# Side-chain swaps in a nanobody against a ribonuclease P protein

The target was the ribonuclease P protein component from Chloroflexota, possibly a single domain of it: MKKELRIRKPLDFSHVYTNGRSWVNGLLVLKALHVDNSHESRFGFTVARRTGNTVVRNTVKRRLRESVRHTLVKDGWDMIFVARQKAAVVSYQELRDAVQSILSKANLLTIDRQEKT

The starting binder was a nanobody: QVQLQESGGGLVQAGGSLRLSCAASGGNTALLINGWFRQAPGKEREFVAASDILYDSTYYADSVRGRFTISRDNAKNTVYLEMNSLKPEDTAVYYCAASQAPGDGVTRRSQYKFWGQGTQVTVSS

All structures and binding outcomes described here were computed, and none was measured. Numbering runs sequentially along each chain, without an antibody scheme.

The target site combined strand residues, including S22, V24, V29, K31 and V82, with helical Y17, R49, R50 and Q85 and loop residues A48 and R84. Initially, the binder's CDR1 met S22, V29 and K31, its CDR2 reached V24 and the stretches around R50 and R84, and its CDR3 touched Y17 and K31. Each step was made from, and compared with, the incumbent, meaning the best design so far.

## Step 1: I53Q

The I53Q swap ranked far worse. In CDR2, I53 had rested against target V24 and hydrogen-bonded through its backbone to R84. The variant had no reliable pose, but polar glutamine may have suited this partly hydrophobic spot poorly.

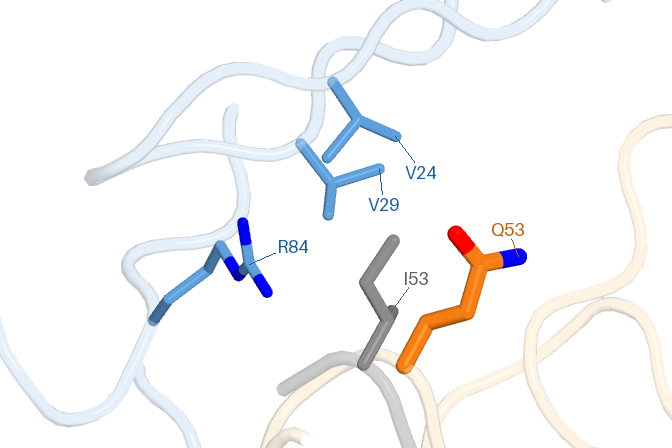
I53Q is shown with the old side chain gray, the new one orange, and target V24, V29 and R84 blue. The close-ups each come from a single predicted structure, whose polar contacts are dashed; the text counts only contacts that most of the models share.

## Step 2: Y55R

With Y55R, the design ranked far lower. The CDR2 tyrosine had lain against target A48, R50 and Q85 and hydrogen-bonded to the backbone of R49 and R50. The variant could not be placed confidently, possibly because those arginines repelled the added positive charge.

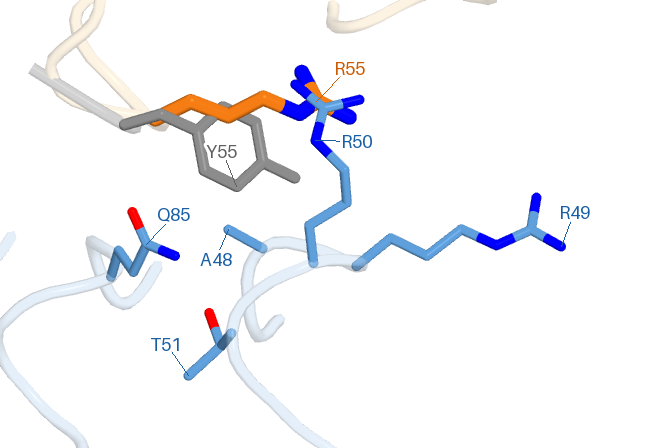
Y55R is overlaid on the earlier design's pose, beside target A48, R49, R50 and Q85.

## Step 3: D104Q+K113Y

D104Q+K113Y, both in CDR3, left the ranking about level and was not kept. D104 had only grazed target R49 and R50, whereas Q104 packed against and hydrogen-bonded to R49. K113 had brushed target T18, and Y113 found no lasting contact. Added contacts thus did not guarantee progress.

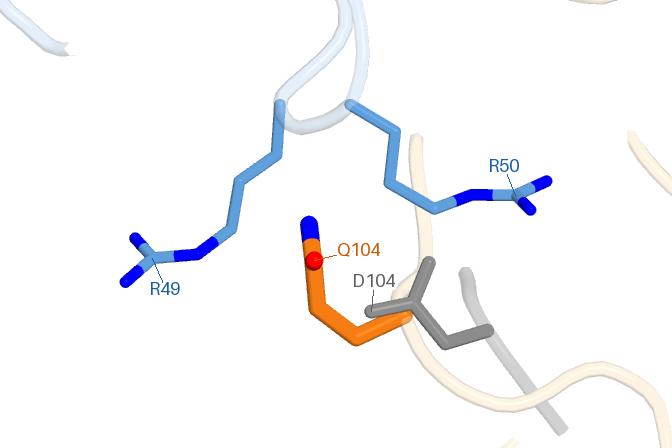
D104Q appears with target R49 and R50.

## Step 4: A30L

A30L ranked better and became the incumbent. In CDR1, the alanine's backbone had hydrogen-bonded to target S22 and K31. Leucine kept the K31 bond and reached target V24, so covering that hydrophobic side chain probably supplied the gain.

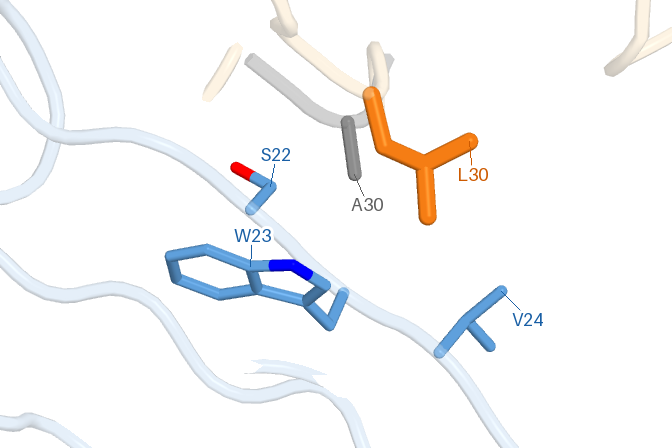
A30L is drawn beside target S22, W23 and V24.

## Step 5: T29S+Q100Y

T29S+Q100Y ranked about the same, so the incumbent stayed. In that incumbent, T29 merely skimmed target G20, while S29 hydrogen-bonded to Y17, G20, S22 and K31. Y100 preserved the glutamine's packing against target Y17 and T18 but lost its backbone bond to K31. Other losses, including binder L30's contact with V24 and binder D56's salt bridge to R84, may have offset the new bonds.

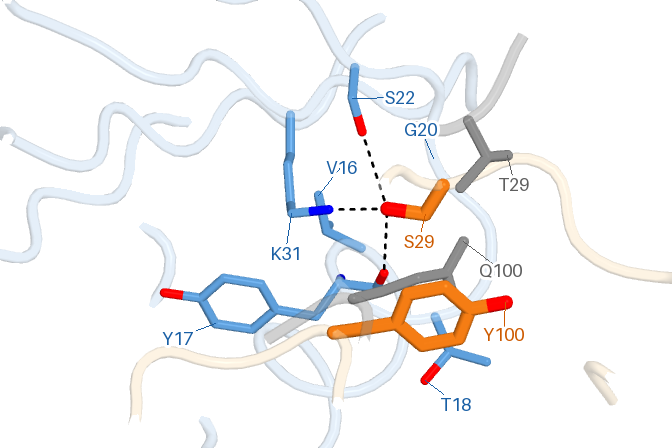
T29S+Q100Y is shown among target Y17, T18, G20, S22 and K31.

## Step 6: L32V+P102A

The modelled interface deteriorated sharply with L32V+P102A. Binder L32 had leaned on target V29 and K31, and P102 on target Y17. No trustworthy pose emerged. Lost packing or a looser CDR3 without proline could have been responsible, but neither swap was tried alone.

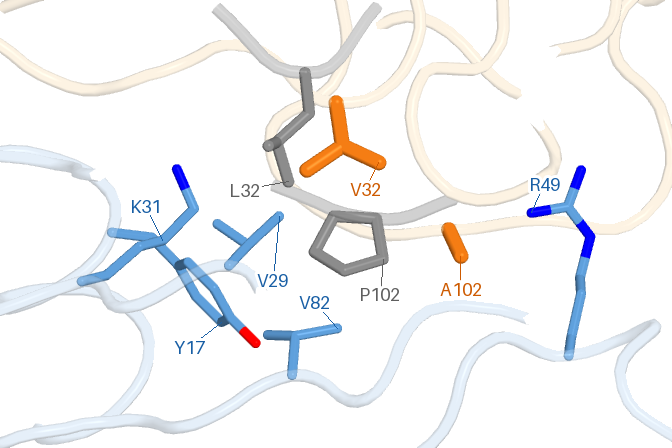
L32V+P102A appears with target Y17, V29, K31 and V82.

## Step 7: Y55R+P102S

Y55R+P102S ranked far worse and gave no dependable pose. It replaced both the tyrosine beside target R50 and the proline against target Y17. Y55R alone had been very costly, so serine's share remained unknown.

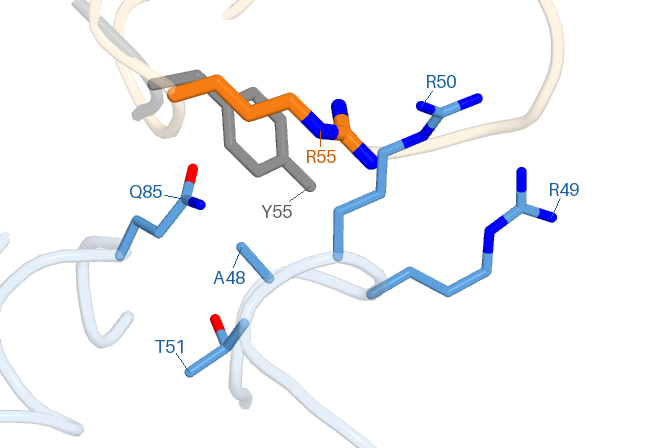
Y55R is drawn near target A48, R49, R50 and Q85.

## Step 8: I53L+Y55M

The modelled interface improved with I53L+Y55M, and both swaps were carried forward. Position 53 kept its backbone bond to target R84 and shifted its packing from V24 to R84. M55 gave up tyrosine's hydrogen bonds and A48 contact, lying instead against target R50, T51 and Q85. Elsewhere, binder P102 gained target T46, while binder L54 lost A48 and D56 lost its R84 salt bridge. Aliphatic side chains may have fitted the arginines' hydrocarbon stems well, though neither swap could be credited separately.

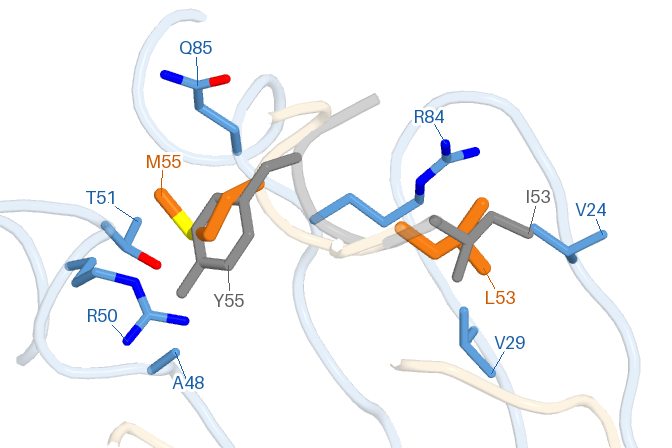
I53L+Y55M is shown with target V24, R50, T51, R84 and Q85.

## Step 9: L54E

L54E ranked far lower. This CDR2 leucine had touched target V82 and formed a backbone-to-backbone hydrogen bond with Q85. The variant's pose was uncertain, but burying a charge beside valine would plausibly be costly, even with arginines nearby.

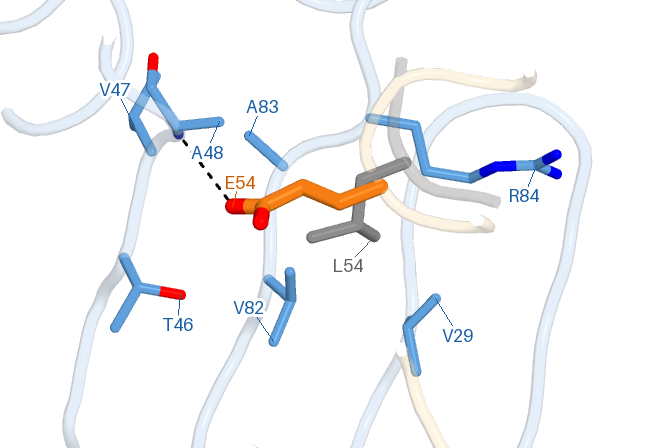
L54E appears among target V29, A48, V82 and R84.

## Step 10: T29E+L54V

T29E+L54V ranked higher and became the incumbent. V54 retained leucine's contact with target V82 and the backbone bond to Q85. T29 had by now been hydrogen-bonding to target Y17, S22 and K31, whereas E29 only brushed that area. Binder L30 gained packing against S22, but Q100 lost contacts with target Y17 and T18, and P102 with T46. These contacts did not explain the improvement.

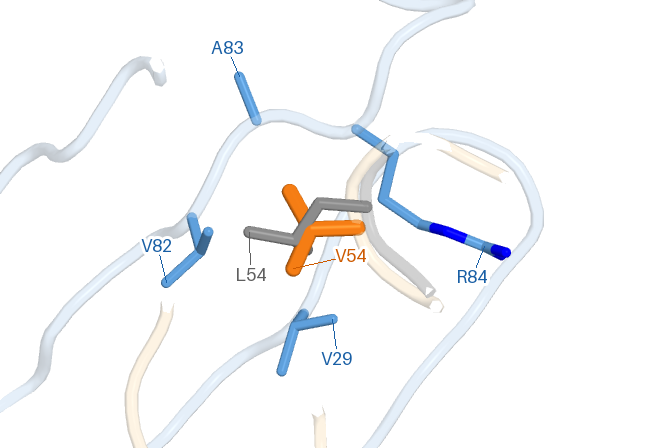
L54V is drawn beside target V29, V82, A83 and R84.

## Step 11: L30I+Q100F

The ranking fell with L30I+Q100F. I30 kept leucine's contacts, adding packing against target W23 and a backbone bond to S22. F100 met target Y17 but lacked glutamine's backbone bond to K31, and binder P102 left target V82. The CDR3 losses may have outweighed the gains, although either swap could have been at fault.

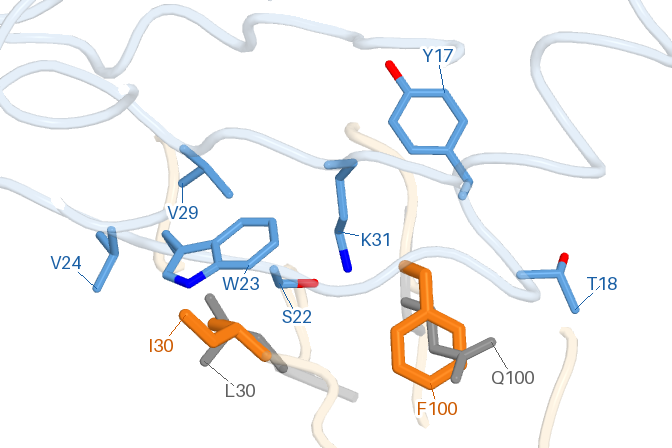
L30I+Q100F is shown with target Y17, S22, W23, V24 and K31.

## Step 12: Y59E+D104G

Y59E+D104G ranked worse. In CDR2, Y59 had packed against and hydrogen-bonded to target R50, while E59 made no stable contact despite its complementary charge. D104 had engaged target R49 and R50, but glycine scarcely reached R50. A looser hold on these arginines was the likely cost.

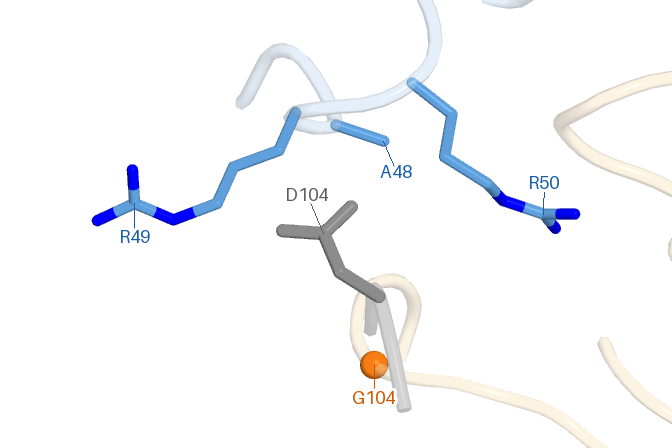
D104G appears near target A48, R49 and R50.

## Step 13: L53V

L53V ranked lower than the incumbent. Valine preserved the backbone bond to target R84 but lost leucine's packing against it, suggesting that this position needed reach as well as hydrophobicity.

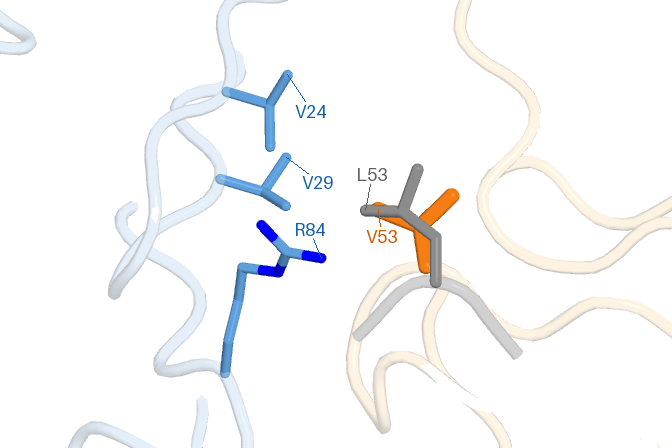
L53V is drawn with target V24, V29 and R84.

## Step 14: L32F

With L32F, the modelled interface deteriorated. The CDR1 phenylalanine kept leucine's contacts with target V29 and K31 and added Y17 and V82. However, backbone bonds from binder L30 and Q100 to K31, and from D104 to R50, disappeared. The larger ring may have wedged the loops away from the target.

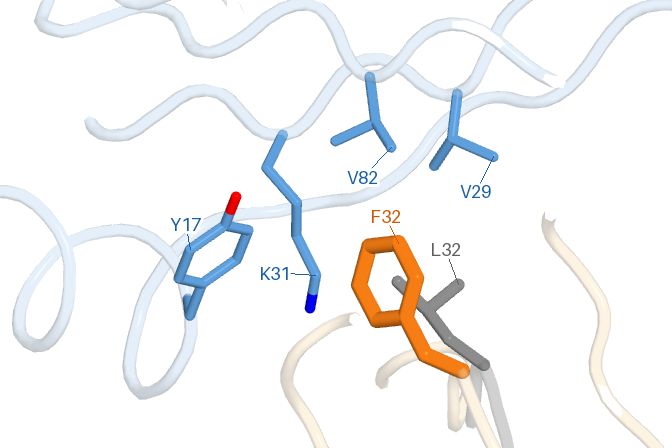
L32F is shown among target Y17, V29, K31 and V82.

## Step 15: M55Y+A101I

M55Y+A101I ranked far worse. Tyrosine regained target A48 and its bonds to the R49 and R50 backbone, but lacked methionine's Q85 contact. I101 touched target Y17, as alanine had. Despite gains at binder N28, L30 and L53, the design lost D52's salt bridge to target R50, L30's bond to K31 and P102's contact with V82. The added bulk may have shifted the binder, though the swaps' effects could not be separated.

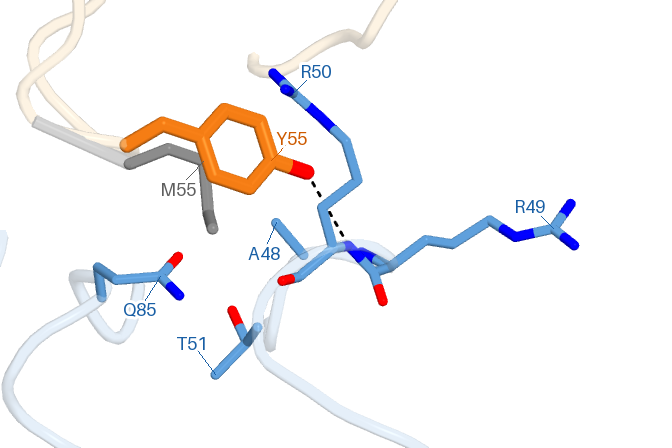
M55Y appears beside target A48, R49, R50 and Q85.

## The resulting design: T29E+A30L+I53L+L54V+Y55M

The incumbent from step 10 was the overall best. It ranked far better than the start, and its interface was predicted with moderate confidence.

Its sequence was: QVQLQESGGGLVQAGGSLRLSCAASGGNELLLINGWFRQAPGKEREFVAASDLVMDSTYYADSVRGRFTISRDNAKNTVYLEMNSLKPEDTAVYYCAASQAPGDGVTRRSQYKFWGQGTQVTVSS

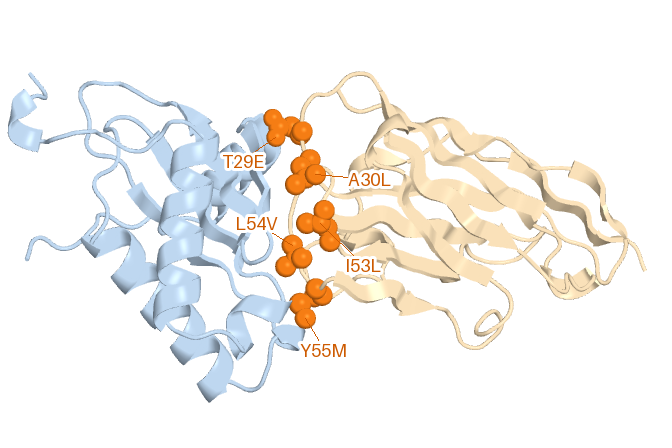
The final complex is shown with the target pale blue, the binder pale orange, and side chains that differ from the start as orange spheres.

## What this target wanted from a binder

The predictions favored aliphatic side chains of well-matched size. In CDR1, leucine at 30 covered target S22 and V24, the only gain traced to a single swap, and leucine at 32 fitted against V29 and K31. In CDR2, the preferred combination placed L53 against target R84, V54 against V82, and M55 against R50 and Q85. In CDR3, A101 and P102 covered target Y17.

Polar contacts surrounded this packing. Binder D52 and Y59 held target R50, D104 engaged R49 and R50, and the binder's backbone hydrogen-bonded to K31, R84 and Q85.

The predictions disfavored glutamine or the shorter valine at binder position 53, glutamate at 54, arginine at 55 and phenylalanine at 32. Paired swaps that removed P102, or Y59 and D104, also fared poorly. Extra packing was best sought without disturbing the backbone bonds to target K31, since no variant that lost one ranked higher.